Nanobody variants against the XisI protein

The target was the bacterial XisI protein: MERISYSQIIQDILRNHSANDVANGTDVQLLFDAERHHYQVLNIGWKEQRRIYGVIIHVDIQDNKIWIQRDGTEIGIANELIAAGVPKEDIVLGFHAPYKRQFTDFAVG

The starting nanobody, numbered sequentially along its chain, was: QLQLVESGGGLVQAGGSMRLSCAASRNFGWLEMGWHRQAPGKQRELVAKIYLRWTYYADSVKGRFTISRDNTKNTVYLQMNSLKVEDTAVYYCAARWLGEKEWYWGQGTQVTVSS

Predicted starting complex, target first:
Amino acid sequence: MERISYSQIIQDILRNHSANDVANGTDVQLLFDAERHHYQVLNIGWKEQRRIYGVIIHVDIQDNKIWIQRDGTEIGIANELIAAGVPKEDIVLGFHAPYKRQFTDFAVG
Amino acid sequence: QLQLVESGGGLVQAGGSMRLSCAASRNFGWLEMGWHRQAPGKQRELVAKIYLRWTYYADSVKGRFTISRDNTKNTVYLQMNSLKVEDTAVYYCAARWLGEKEWYWGQGTQVTVSS
């Protein structure tokens, strides 16, 4: 049975978050560097006269662990990773300061 | 309030096949959906679950049961092949938002496998 890599799991999850909402005047873009393991979902556009430009999701792979650097989702990228079969010990909540990570069920680094 | 409606249960001979369906009252694209079963005198156990394209199966049903979903109909299916008498149980459709502990349950449908 083929083993699904963390890179493929991340890409599949982030593709599911890339549905465009053209009616809102924004575009959701995927920026994947699978060689260096940087994966982002960006929201770009205009809402009335306000520029929308920002990273919604940023995930890295480092030292065989998945680092969630930014998570703008309601459902939680960590929750999706768990549902995809990633053990909690391989997930780092990178958006928390290092001292805060010890108070989660996830890896500290 | 999420409501789940199961269908497809009944009587089947050992070695046969049956397909269960569960329709959700709301869009379930971000829900974890699954099937649990409870045999007489036993605790309810997870049989299969699905989130997006990722599936899980209990060891006792791997290779025989297949879970799938149709987002346009808000429906999840359990295809049960090579049924055994030991598969006899009430099968419950279940759903929850990711990260939540509590499942929403259907009313259950009886599956009876006769030898």

Every structure and binding outcome described here was computed rather than measured.

The first design carried G99V in the binder's CDR3 and was predicted to bind worse than the start, which remained the template, the best design so far. Gly99 had only grazed target Asn79, and with valine the binder could not be placed reliably. A branched side chain may have crowded this spot or restricted the loop's backbone.

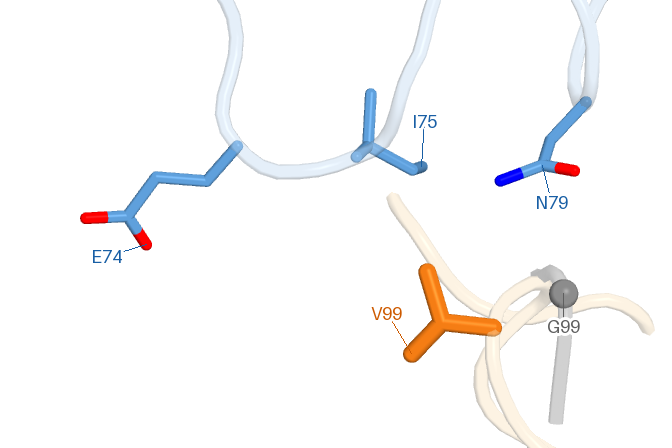
G99V, with the old residue in gray, the new one in orange, and target Glu74, Ile75 and Asn79 in blue. Throughout, dashed lines are the polar contacts of just the one model drawn; the discussion ignores those that don't recur across predictions.

With R53K and W54D together in CDR2, computed binding went down sharply. Binder Arg53 had formed a salt bridge with target Asp12, while Trp54 had rested against target Ile9, Asp12, Ile13 and Ala84. The variant had no dependable pose. Aspartate would put a negative charge near Asp12 on a mostly nonpolar patch, but its effect was not isolated.

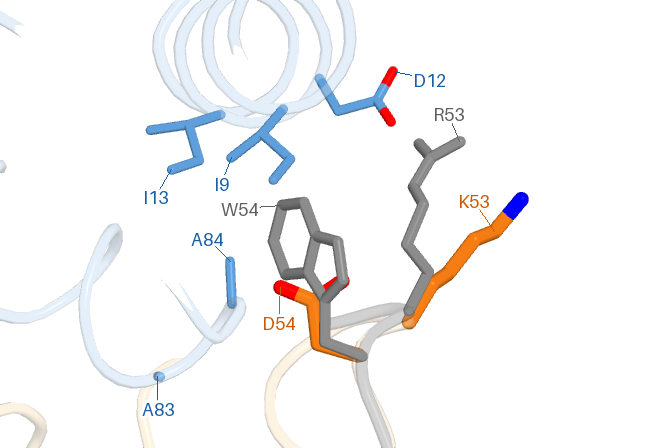
R53K and W54D on the template's pose, near target Ile9, Asp12, Ile13 and Ala84.

L52Q, also in CDR2, made predicted binding much weaker. Binder Leu52 had lain against target Asn16, and glutamine left the docking uncertain. Although asparagine is polar, the site seemed to need a nonpolar partner, perhaps because burying an amide is costly without well-placed hydrogen bonds.

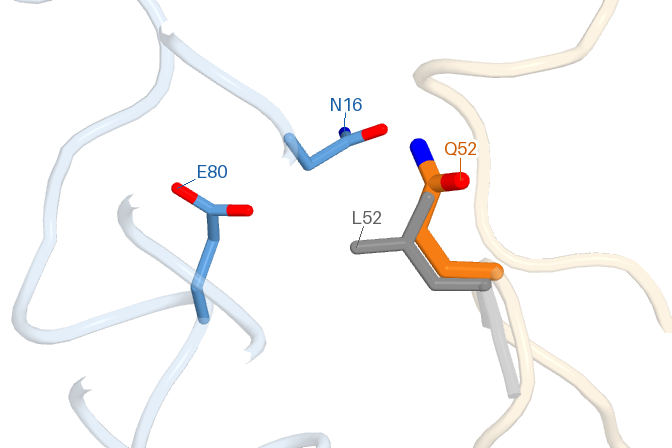
L52Q on the template's pose, near target Asn16 and Glu80.

R53K alone was predicted to destabilize the complex greatly. Lysine kept the positive charge that had paired with target Asp12, yet no trustworthy complex emerged. Arginine's longer reach and flat guanidinium group, which can engage both oxygens of a carboxylate, probably mattered too.

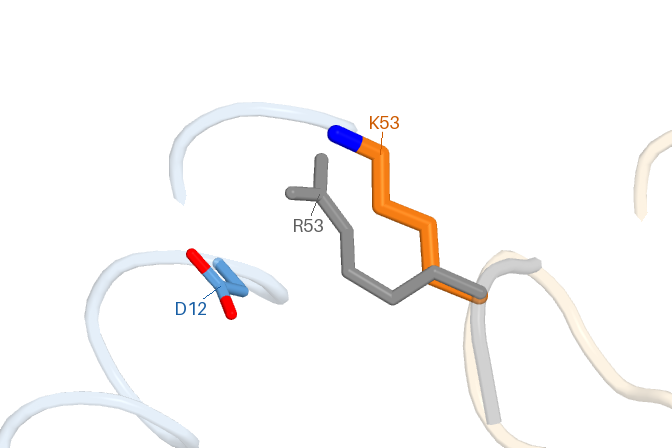
R53K on the template's pose, beside target Asp12.

The L52I design was inferior by the score. Leucine's contact with target Asn16 gave way to an uncertain placement of the binder. Isoleucine is just as large and similarly nonpolar but branches nearer the backbone, which suggested that shape counted here.

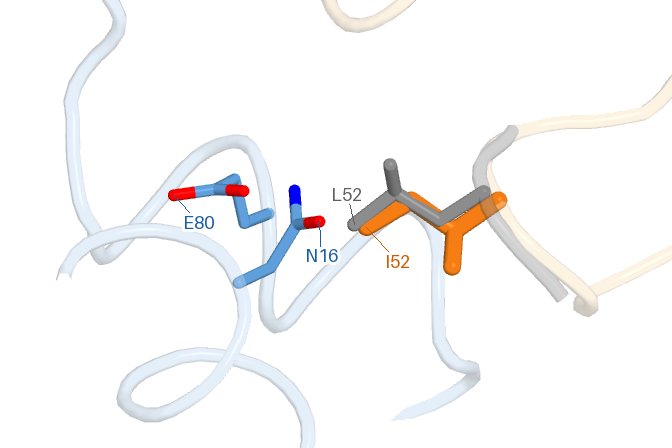
L52I beside target Asn16 and Glu80.

W30Y, in CDR1, left predicted binding about the same and was not kept. Binder Trp30 had touched target Asn16, His17 and Ile75. Tyrosine lost Asn16, held the other two and added a hydrogen bond to His17, plausibly making up for its smaller ring.

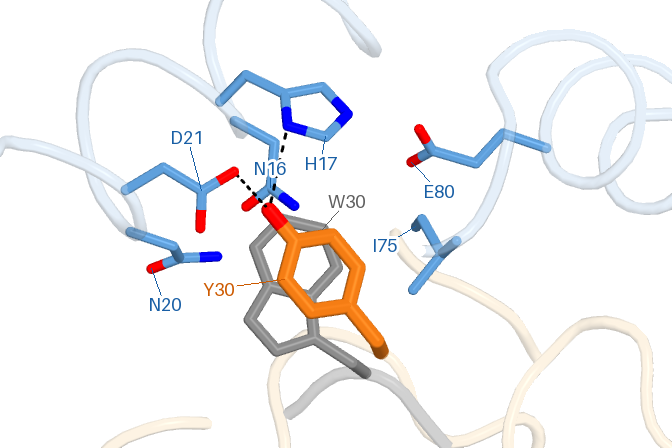
W30Y among target Asn16, His17 and Ile75.

With L98I in CDR3, computed binding went up, and this design became the template. Binder Leu98 had leaned on target Asn79, Glu80 and Ala83, whereas isoleucine met only Asn79 and Glu80. These contacts did not explain the gain.

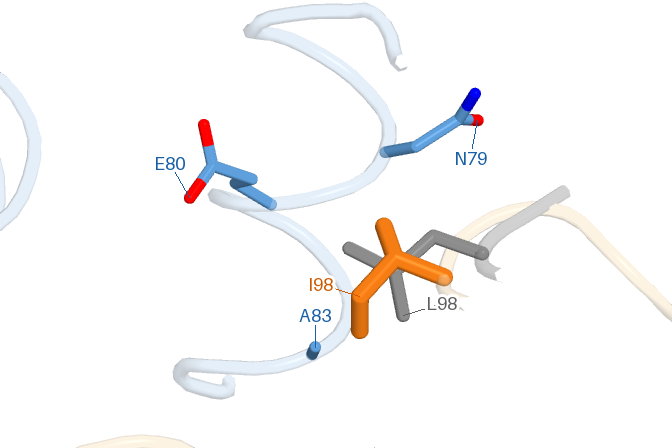
L98I beside target Asn79, Glu80 and Ala83.

Repeated on the Ile98 template, R53K was predicted to bind far worse. Arginine had again bridged to target Asp12, and lysine again gave no reliable pose. The CDR3 edit had evidently not eased the need for arginine.

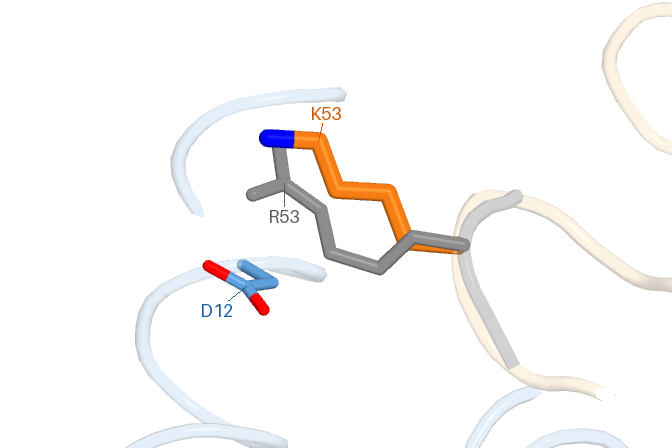
R53K on the Ile98 template's pose, beside target Asp12.

W30T weakened predicted binding. In this template, binder Trp30 had spanned target His17, Ile75 and Glu80, but threonine reached only Ile75. The short side chain apparently could not cover the surface that an aromatic ring did.

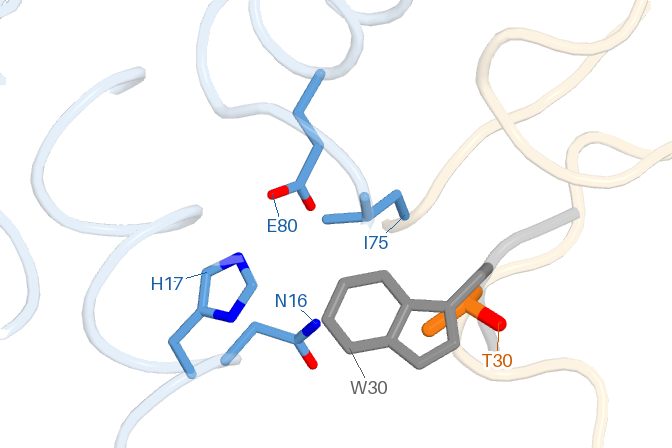
W30T among target His17, Ile75 and Glu80.

The G99N design was about level with the template by the score, so glycine stayed. In place of glycine's faint touch on target Asn79, asparagine settled against target Ile75. Position 99 could thus accept a side chain, and valine's trouble may have been its branching next to the backbone.

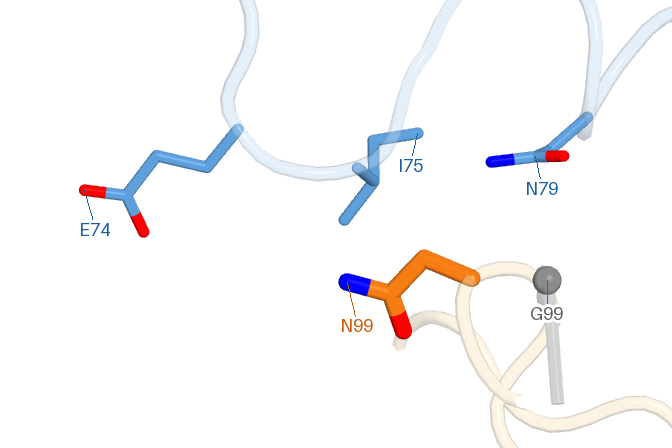
G99N near target Glu74, Ile75 and Asn79.

L52N sent computed binding far down. Where leucine had fitted against target Asn16, asparagine yielded no convincing arrangement. Both amides had now cost more than isoleucine, suggesting that nonpolar character mattered even more than exact shape.

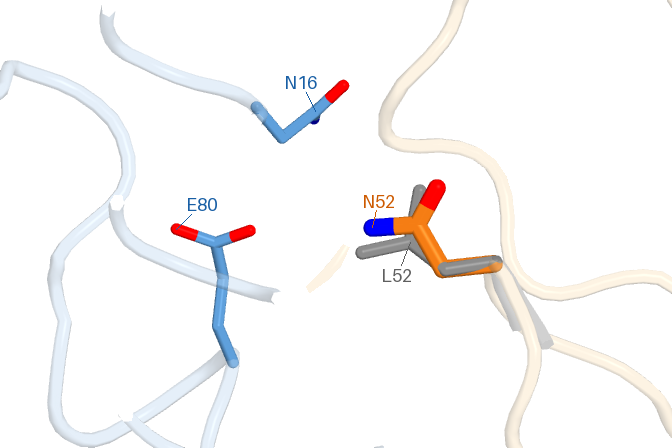
L52N on the template's pose, near target Asn16 and Glu80.

Y51V, in CDR2, was predicted to destabilize the complex severely. Binder Tyr51 had hydrogen-bonded to target Glu80 and pressed against Glu80 and Ala83. Valine offers neither the ring nor the hydroxyl, a likely reason why the variant could not be docked with confidence.

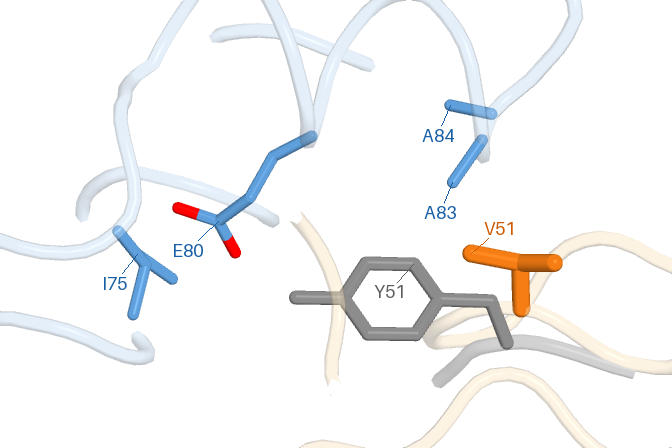
Y51V on the template's pose, near target Glu80 and Ala83.

A design combining L52I and R53G was far inferior by the score. The edits altered the side chain touching target Asn16 and removed the one paired with target Asp12, and no reliable pose remained. L52I had already hurt alone in the starting design, so the loss could not be assigned wholly to glycine.

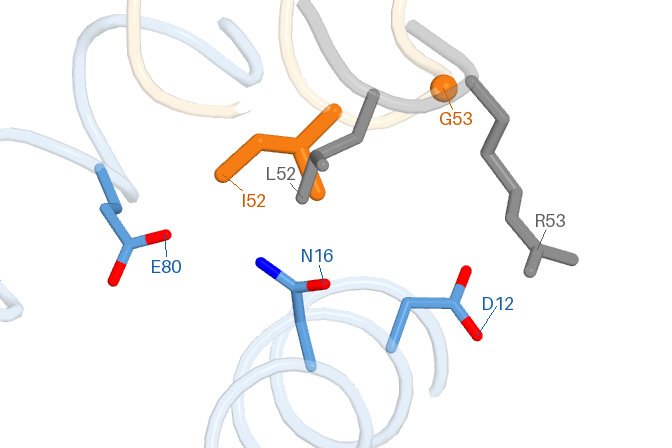
L52I and R53G on the template's pose, near target Asp12, Asn16 and Glu80.

With W30Y in CDR1 and T55P in CDR2, predicted binding was much stronger, and both edits joined Ile98 in the template. Binder Tyr30 kept tryptophan's packing against target His17 and Ile75, exchanged Glu80 for Asn20, and hydrogen-bonded to His17 and Asp21. Neither threonine nor proline at binder position 55 touched the target consistently. Elsewhere, the backbone of binder Gly29 gained a hydrogen bond to target Asn16, and binder Leu52 reached target Asp12 and Ile13, while binder Trp54 lost its contact with Ile13.

Proline restricts the backbone and may have shaped CDR2 so that the binder seated differently. However, T55P was never tried alone, and W30Y alone had been neutral on an earlier template, so the gain could be credited only to the pair.

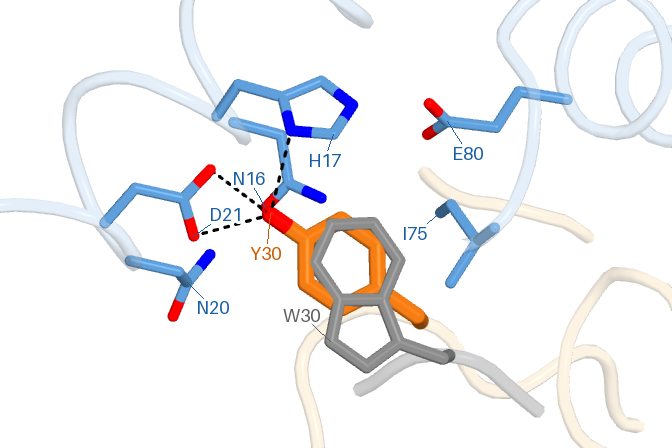
W30Y among target Asn16, His17, Asn20, Asp21 and Ile75.

The Y30R design was predicted to bind far worse than this template. Arginine kept the hydrogen bond to target His17 and the contact with Ile75, and formed salt bridges with target Asp21 and Glu80, but lost the ring's packing against His17 and Asn20. Binder Glu32 and Tyr51 picked up target Ala83 and Ala84, respectively, while binder Gly29 and Leu52 both let go of target Asn16. The new charge pairs apparently could not repay the lost fit along that helix.

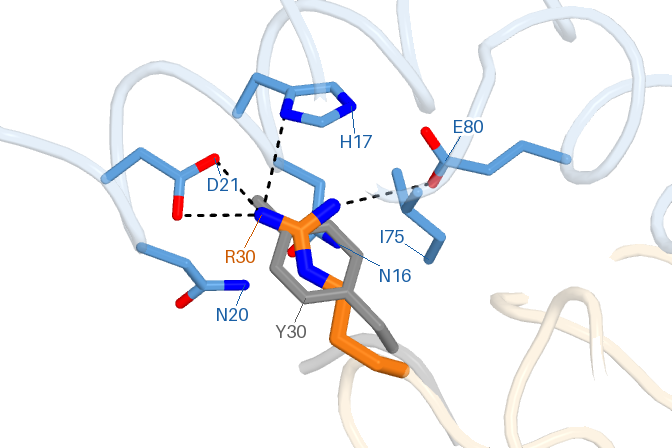
Y30R among target His17, Asn20, Asp21, Ile75 and Glu80.

When Y30F and Y51L were made together, computed binding went down steeply. The edits removed the hydroxyls available for bonding to target His17, Asp21 and Glu80, as well as the ring at binder position 51, and the pose became uncertain. Their shares of the loss could not be separated.

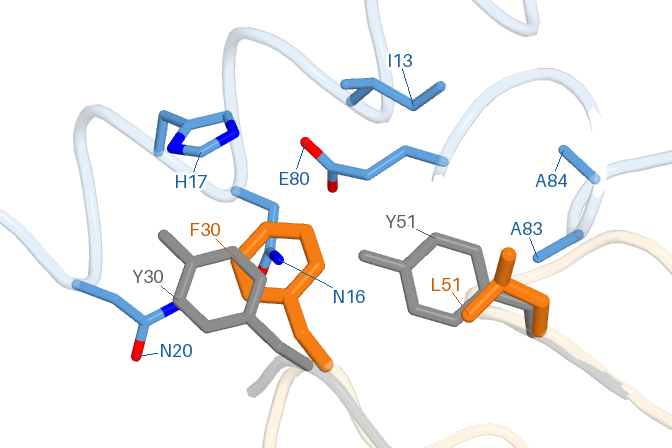
Y30F and Y51L on the template's pose, near target His17, Asn20, Glu80 and Ala83.

Y51V, repeated on the template carrying Tyr30 and Pro55, made predicted binding far weaker. Without tyrosine's hydrogen bond to target Glu80 and its ring against Glu80 and Ala83, there was again no credible placement. The gains elsewhere had not made this residue dispensable.

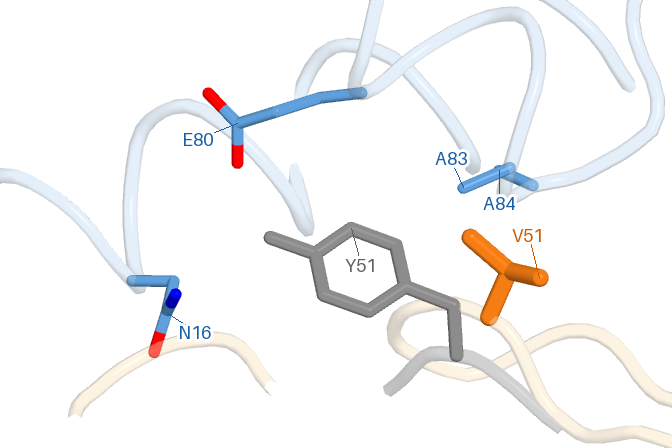
Y51V on the template's pose, near target Asn16, Glu80, Ala83 and Ala84.

The Y51W design was greatly inferior by the score. Tryptophan preserved an aromatic side chain where tyrosine had met target Glu80 and Ala83, yet gave no dependable complex. Since smaller and larger replacements both lost ground, the site probably needed tyrosine's particular size and hydroxyl.

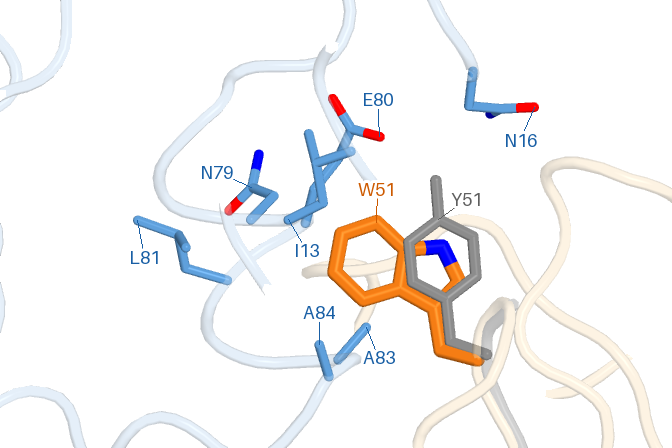
Y51W on the template's pose, near target Asn79, Glu80, Ala83 and Ala84.

The best design overall carried W30Y, T55P and L98I and was predicted to bind far better than the start: QLQLVESGGGLVQAGGSMRLSCAASRNFGYLEMGWHRQAPGKQRELVAKIYLRWPYYADSVKGRFTISRDNTKNTVYLQMNSLKVEDTAVYYCAARWIGEKEWYWGQGTQVTVSS

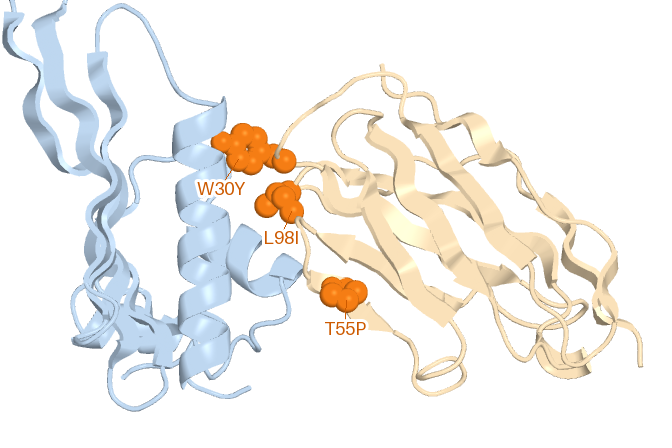
The whole final complex, with the target pale blue, the binder pale orange and the side chains changed from the start as orange spheres.

In its confidently modelled interface, this binder gripped a mostly helical surface, and CDR2 was the least tolerant of change. There the predictions favored Tyr51 for bonding to target Glu80 and covering Ala83, nonpolar Leu52 against target Asp12, Ile13 and Asn16, and Arg53 for the salt bridge to Asp12. Binder Trp54, never edited alone, lay across target Gln8, Ile9, Asp12 and Ala84 and hydrogen-bonded to Asp12.

Around that core, the predictions favored an aromatic ring at binder position 30, best as a tyrosine bonded to target His17 and Asp21 and accompanied by binder Pro55, with the Gly29 backbone holding target Asn16. They also favored binder Ile98 against target Ile75, Asn79 and Glu80, and accepted glycine or asparagine at position 99. The binder residues they argued against were threonine or arginine at 30, valine or tryptophan at 51, amides or isoleucine at 52, lysine at 53, and valine at 99.